Editing a nanobody against a NifU family FeS assembly protein

The target is a NifU family SUF system FeS assembly protein from Lactobacillaceae.

Target sequence: MVLDHAQHPHHKGEISQVTQKVTLHNPSCGDDIQVFICVAQNQISEISFEGQGCTISQASASMMTDVLQGNSVSQALSQCEAFFALTMGKAIAENQKEALGDAAVLGSLAEFPMRIKCATLAWHAAKMALEGTLK

Starting nanobody, numbered sequentially along the chain: QVQLVESGGRLVQTGGSLRLSCAASGDTSSIYDMGWFRQAPGKEREFVAAINLSSGSTYYADSVAGRFTISRDNAKNTVALQMNSLKPEDTAIYYCAALVLTERGYFETYWGQGTQVTVSS

Structure prediction before any mutation:
């Protein structure tokens, strides 16, 4: 549930072993999201976020950490691309939608473009952090 | 569960001003954002402006920024769109929309029936 993720976020806080950290700001609504990842053996061993923002940006960040945790870097990047496609209103494969878990409910925001920015902010930060781990 | 009624669309001359209004009724406590979209003949519907009903934060499409102003009256569950410096390309059917957080935990958009704005040269 979107409200539950916003009010009781999963994986919020800094992590002790950070491989990459990315901070993004949404100037339209003042959202500010930091994403922290730890990559070990080409997999995300830990992922978390910090920051402030609207209900949608906070819930999406919480959902993002649940989706990406434990995946390989390449799988996590593919999941980010699937999420971007979903929020843009594009069709994605059913297995991609299943892999997005709770985050798939945010696909219904496609009409309100400022909410797409809110929904995707943490995923963009995660993508940038993951890309920073590649050679 | 949300009904939206637009008003105020009419014919105006280039450079003129017009104010649209939208009243929400029904389960209005579930509304997250209210906003305006428009559709010109032969084109896809496009976003114009929105306001978050809790914070009052406003958002505008680039094509209308600086010319249009969205405002709210939470006591009456209404939003208004003040349109200044109107151009022929602003001609469209203007739709009120509400982004609602449903009790099932996902977002839905509700639409009004539209009000015609025509800007003559």

Every structure and every effect on binding described here is a computer model's prediction, not a measurement.

Q: What happens with L99F, in the binder's CDR3?

A: A predicted loss. Leu99 rests against the target's Leu109 and Phe112, and with phenylalanine there the model cannot place the binder with confidence. Both side chains are hydrophobic, so the likely problem is fitting a larger, rigid ring. The starting design remains the incumbent, the best so far.

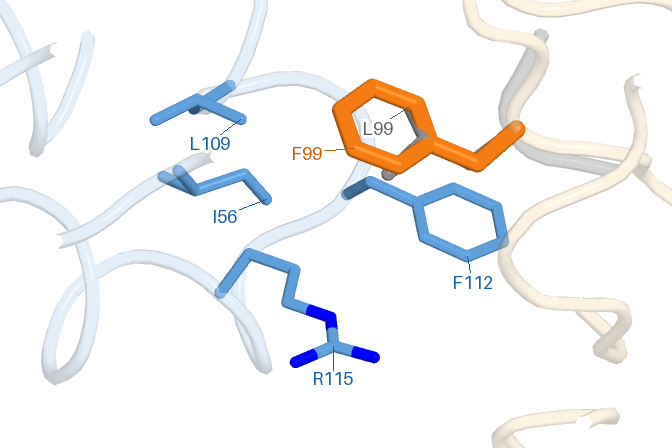
L99F near the target's Ile56, Leu109, Phe112 and Arg115, with the old side chain gray, the new one orange and target residues blue. In every panel, a dashed line is a polar contact in that particular model; some don't hold up in repeat predictions, and the text doesn't count them.

Q: How does Y32S, in CDR1, fare?

A: It is predicted to lose ground. Tyr32 lies against the target's Thr55, Ile56 and Arg115 and hydrogen-bonds to the backbone of Thr55. The serine design has no reliable pose. Serine retains a hydroxyl, but presumably lacks the reach and surface of the ring, and Tyr32 stays.

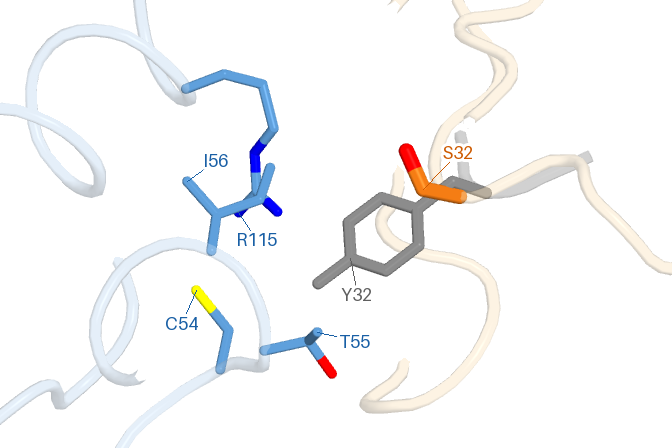
Y32S with the target's Cys54, Thr55, Ile56 and Arg115.

Q: And D33T, one position along?

A: The model predicts a loss. Asp33 forms a salt bridge with the target's Arg115 while touching Phe112 and Met114. With threonine, no dependable complex emerges. A neutral side chain cannot balance the arginine's charge, which may be why. The incumbent keeps its aspartate.

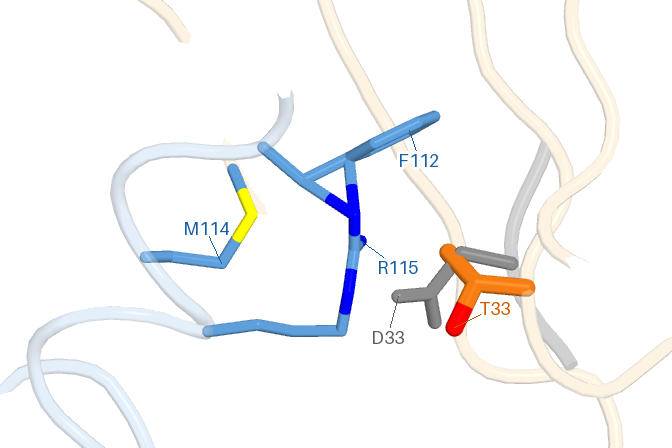
D33T with the target's Phe112, Met114 and Arg115.

Q: What does A97M do at the base of CDR3?

A: It brings a predicted loss and is discarded. The methyl group of Ala97 meets the target's Phe112, whereas the methionine design finds no convincing placement. The space beside that ring probably has little room for a longer side chain.

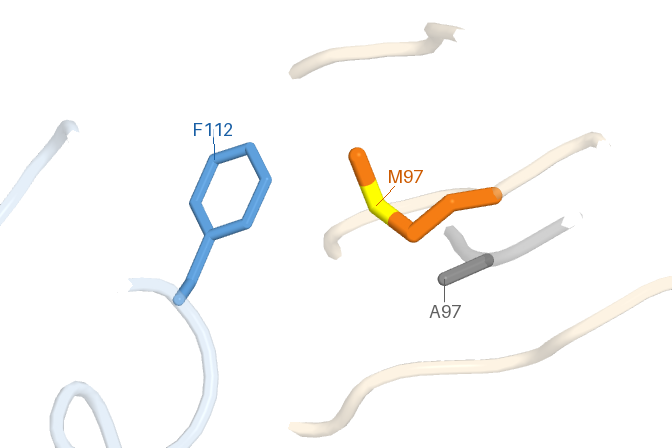
A97M beside the target's Phe112.

Q: What about A50I, in CDR2?

A: The prediction is essentially unchanged. Ile50 touches the target's Phe112 and Met114, just as alanine does. Elsewhere, the binder's Tyr106 picks up the target's Val105, and its Phe107 settles against the target's Ser108. This position seems to accept more hydrophobic bulk without rewarding it, so the incumbent stands.

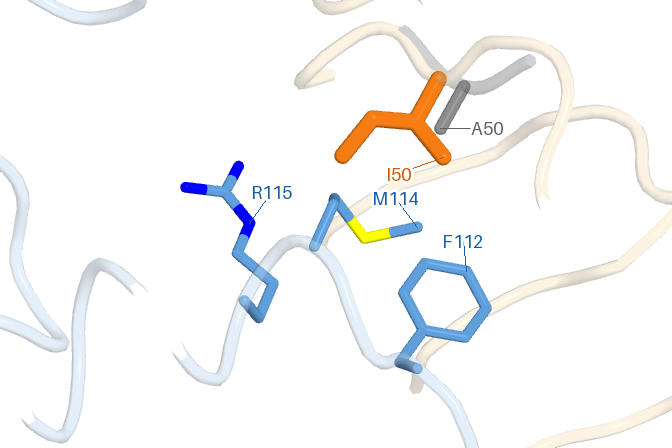
A50I with the target's Phe112, Met114 and Arg115.

Q: Where does T102N, in CDR3, lead?

A: To a predicted gain. Neither threonine nor asparagine makes lasting contact with the target. The binder's Tyr106 gains the target's Val105, but that also happens with A50I, to no benefit. Asparagine might suit the shape of the loop better, though the contacts do not explain the result. This design becomes the incumbent.

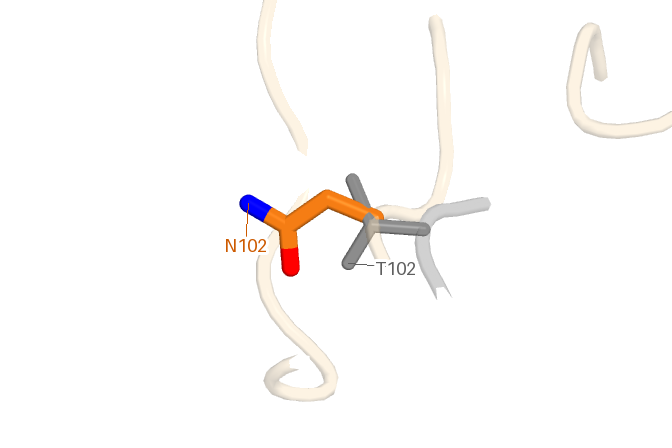
T102N, with no target residue near enough to be drawn.

Q: What comes of Y59F, in CDR2?

A: No clear change is predicted. Tyr59 leans on the target's Cys29 and Met114, and phenylalanine keeps both while adding Ser28. The ring appears to do the work, with little help from the hydroxyl. The edit is not carried forward.

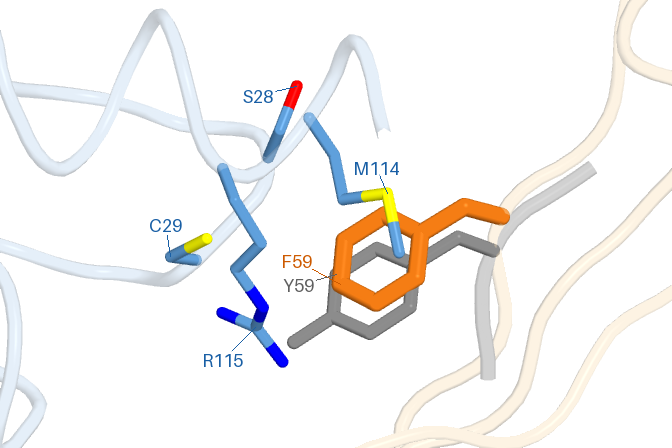
Y59F with the target's Ser28, Cys29, Met114 and Arg115.

Q: How does the design respond to G105T, in CDR3?

A: With a predicted gain. The binder's Gly105 only grazes the target's Val2 and Val105, whereas threonine sits against Met1 and hydrogen-bonds to its backbone. Next door, the binder's Arg104 now forms backbone-to-backbone hydrogen bonds with the target's Met1, Val2 and Leu3, although the binder's Tyr106 lets go of the target's Val105.

Threonine favors an extended backbone, so it plausibly helps the loop pair with the start of the target chain, much as neighboring strands do. The incumbent now carries T102N/G105T.

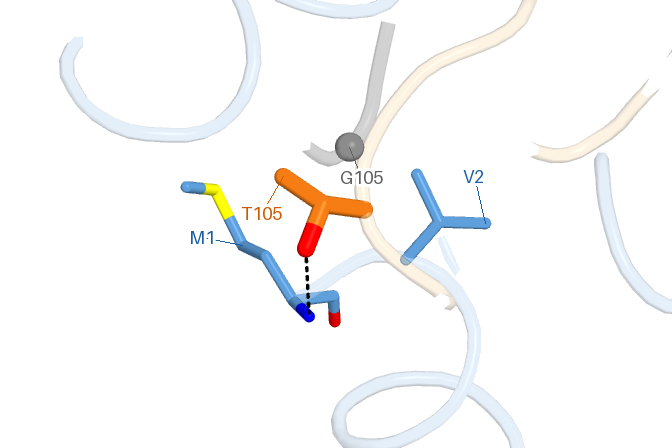
G105T with the target's Met1 and Val2.

Q: What is the effect of F107L/T109V, both in CDR3?

A: Together they give a predicted loss. The binder's Phe107 spans the target's Val2, Ile56, Leu106 and Leu109. Leucine retains Leu109 and the backbone hydrogen bond to the target's Ser108, which it also touches, but gives up the rest. The binder's Val109 adds the target's Glu111 to the Phe112 contact that threonine makes.

Other binder residues shift too: Phe37 trades Glu111 for Pro113, Phe47 loses Pro113, and Ala50 loses Phe112. Poorer coverage of the hydrophobic patch is a plausible cause, but this design alone cannot separate the edits. Neither is kept.

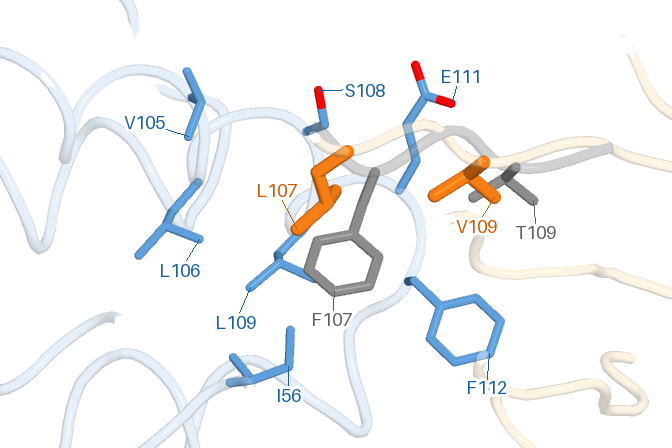
F107L/T109V with the target's Ile56, Val105, Leu106, Ser108, Leu109, Glu111 and Phe112.

Q: And E108P, between those two positions?

A: The outcome is a predicted loss. The binder's Glu108 only brushes the target's Ser108, and proline makes no consistent contact. Farther away, the binder's Arg104 loses its backbone bonds to the target's Met1 and Val2, and the binder's Phe47 loses the target's Met114. Proline restricts the backbone and has no amide hydrogen, so it may distort the loop. The incumbent holds.

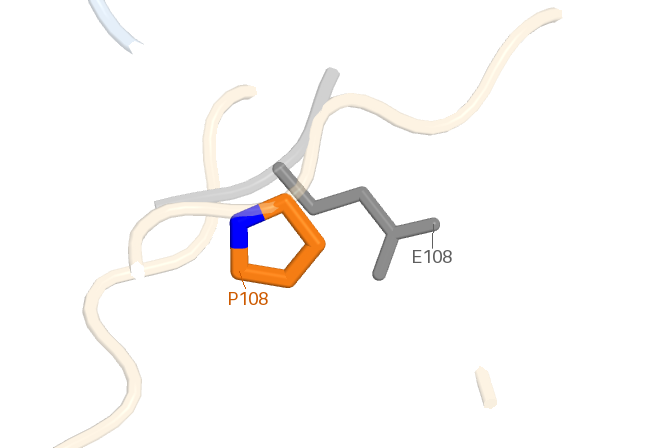
E108P, with no target residue within drawing range.

Q: How does M34V/R104A, in CDR1 and CDR3, turn out?

A: About level in the prediction. Met34 has no regular contact, and valine just skims the target's Phe112. Arg104 has a salt bridge to the target's Asp4 and a hydrogen bond to Gln7. Alanine forfeits both, but preserves the contact with Leu3 and the backbone pairing with Met1, Val2 and Leu3. The binder's Thr105 also loses its hydrogen bond to Met1.

The arginine's polar contacts look dispensable, unless M34V is compensating for them. The incumbent is unchanged.

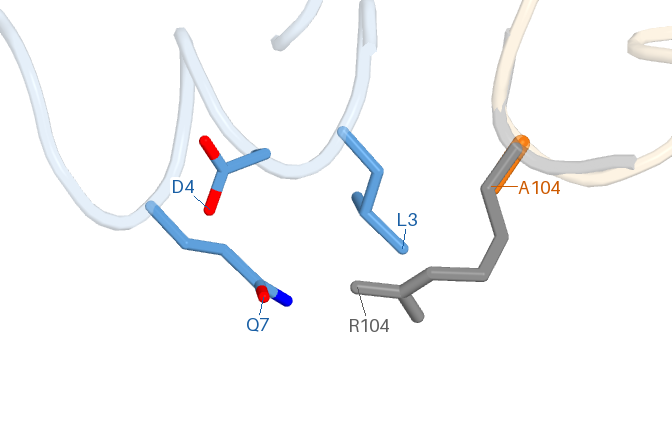
R104A with the target's Leu3, Asp4 and Gln7.

Q: What does A97N do, back at the base of CDR3?

A: It causes a large predicted loss. Where Ala97 touches the target's Phe112, asparagine leaves the model without a trustworthy pose. Like methionine, it is bigger than alanine, and it also brings a polar amide to a hydrophobic surface. Crowding would fit both results, with polarity perhaps adding to the cost here. Ala97 stays.

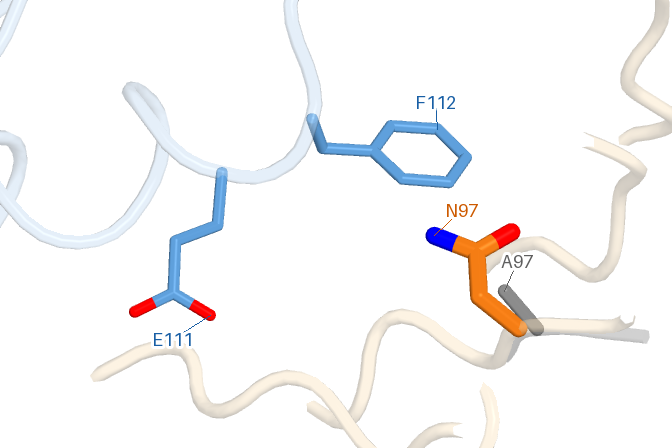
A97N with the target's Glu111 and Phe112.

Q: What does T109V do by itself?

A: It is predicted to make little difference and is not adopted. Valine replaces threonine's hydroxyl with a methyl group, keeping the target's Phe112 and adding Glu111, while the binder's Arg104 loses its bond to the target's Gln7. Since this edit is harmless alone, the predicted loss with F107L/T109V most likely comes from removing the Phe107 ring.

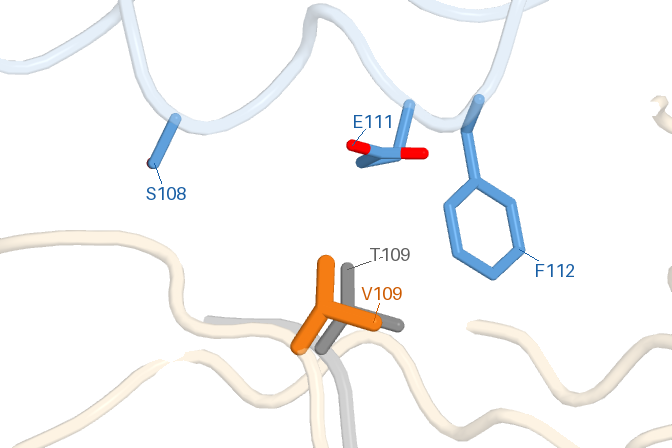
T109V with the target's Ser108, Glu111 and Phe112.

Q: What follows from L53A/R104G, in CDR2 and CDR3?

A: A predicted gain follows. Binder position 53 has no stable contact as either leucine or alanine. Gly104 gives up the arginine's side-chain contacts with the target's Leu3, Asp4 and Gln7, yet keeps the backbone pairing with Met1, Val2 and Leu3. The binder's Thr105 loses its hold on Met1, and its Ala97 no longer meets the target's Phe112.

Contacts are only lost, so they do not account for the improvement. Glycine may let the loop pair with less strain, or trimming an unengaged leucine may help, but neither edit is tried alone. Both join T102N/G105T in the new incumbent.

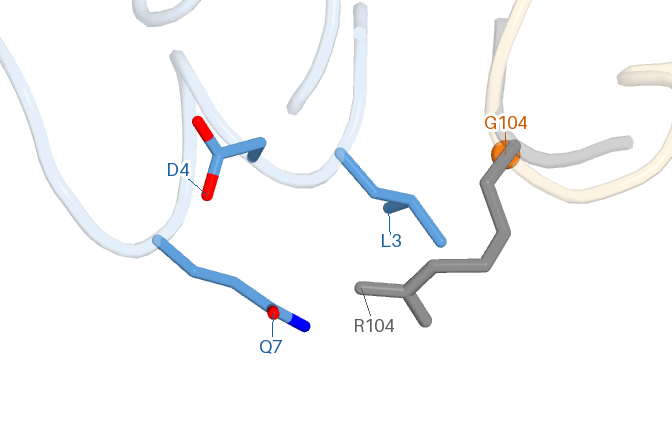
R104G with the target's Leu3, Asp4 and Gln7.

Q: How does T109V behave on this incumbent?

A: The predicted result is a tie. The binder's Thr109 now only lightly touches the target's Ser108, Glu111 and Phe112, and valine makes firmer contact with the last two. The side chains are similar in shape, and either seems to serve. Threonine remains.

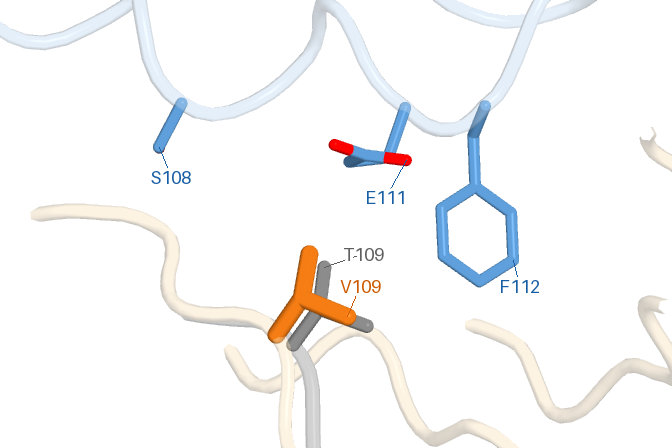
T109V near the target's Ser108, Glu111 and Phe112.

Q: What about S57K, in CDR2?

A: The prediction hardly moves. Ser57 makes no persistent contact, while the longer lysine hydrogen-bonds to the backbone of the target's Ser28. A bond from such a flexible side chain may offer little over bonding to water. The incumbent keeps serine.

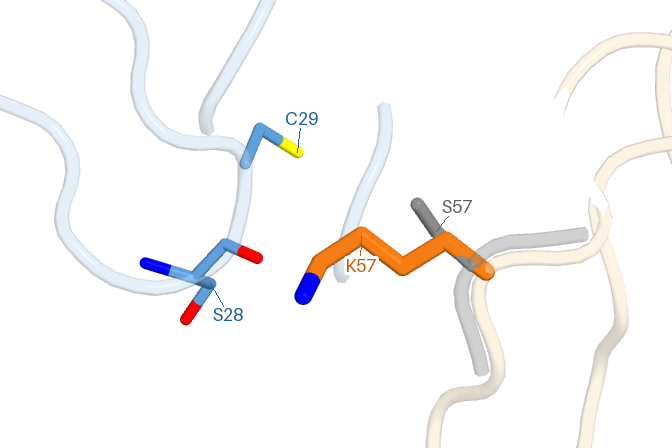
S57K with the target's Ser28 and Cys29.

Q: What happens with Y59W, in the same loop?

A: Neither a gain nor a loss is predicted. Tryptophan keeps tyrosine's contacts with the target's Cys29 and Met114, extends to Ser28 and Arg115, and hydrogen-bonds to the Ser28 backbone. The binder's Ala97 also regains the target's Phe112. With tyrosine, phenylalanine and tryptophan performing alike, an aromatic ring seems sufficient here, and Tyr59 stays.

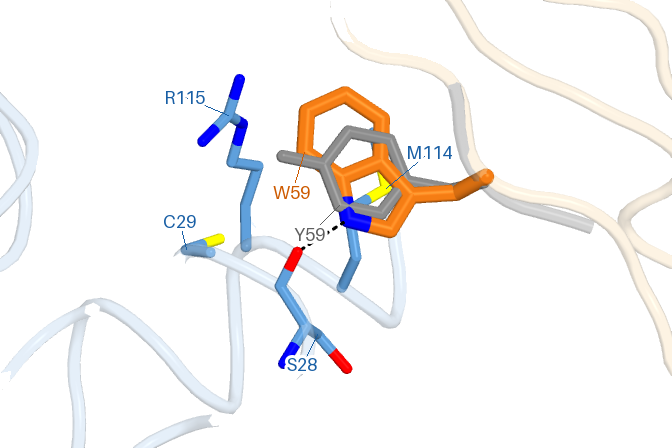
Y59W with the target's Ser28, Cys29, Met114 and Arg115.

Q: And T28I/Y59W, pairing that edit with one in CDR1?

A: This design is predicted to be on a par with the incumbent. Binder position 28 has no sustained contact as threonine or isoleucine. Trp59 again touches the target's Cys29, Met114 and Arg115 and bonds to the Ser28 backbone, and the binder's Ala97 again meets Phe112. Isoleucine appears to add nothing, and neither edit is retained.

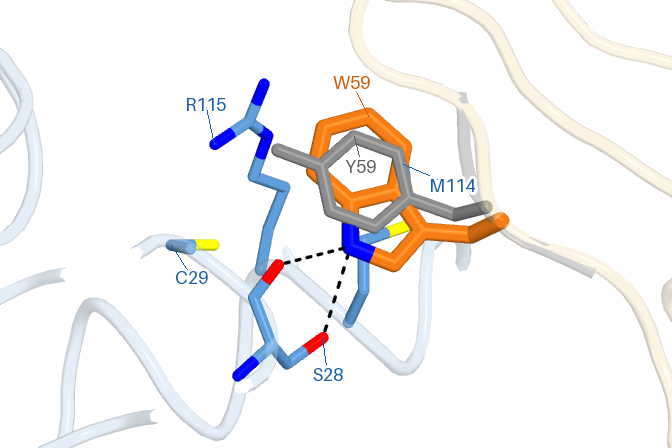
Y59W, from the T28I/Y59W design, with the target's Ser28, Cys29, Met114 and Arg115.

The best design overall is L53A/T102N/R104G/G105T. It shows a large predicted gain over the start, with an interface modelled at moderate confidence.

Final sequence: QVQLVESGGRLVQTGGSLRLSCAASGDTSSIYDMGWFRQAPGKEREFVAAINASSGSTYYADSVAGRFTISRDNAKNTVALQMNSLKPEDTAIYYCAALVLNEGTYFETYWGQGTQVTVSS

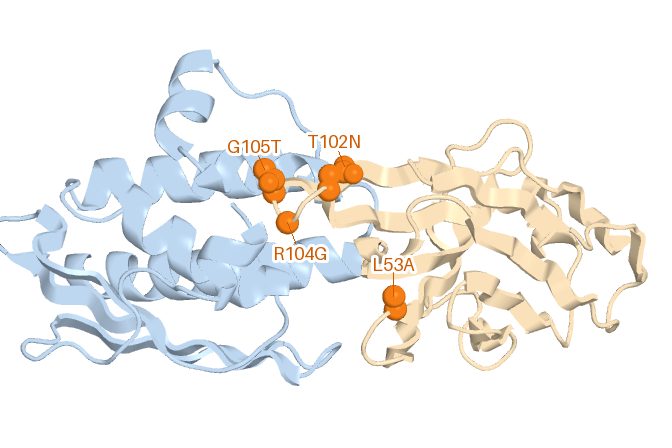
The whole final complex, with the target pale blue, the binder pale orange and side chains that differ from the start as orange spheres.

What, then, does this target want from a binder? The predictions favor hydrophobic cover for its Leu109, Phe112, Pro113 and Met114, supplied by the binder's Leu99, Ala50 and framework Phe37 and Phe47, with the binder's Trp111 against the target's Glu111. Fit matters: leucine is preferred to phenylalanine at binder position 99, and alanine to methionine or asparagine at 97.

They also favor an aromatic ring at binder position 107, across the target's Val2, Ile56, Leu106 and Leu109. The target's Arg115 is best served by the binder's acidic Asp33, with Tyr32 alongside covering the target's Thr55 and Ile56. Shrinking those rings or removing that charge is best avoided.

In CDR3, the predictions favor Asn102, Thr105 and a backbone able to pair with the target's Met1 to Leu3. Binder position 104 needs no long side chain for this, and glycine does well there together with Ala53, whereas proline at 108 disturbs the pairing. Binder positions 50, 57, 59 and 109 tolerate the substitutions tried, but extra bulk or contacts there bring no predicted gain.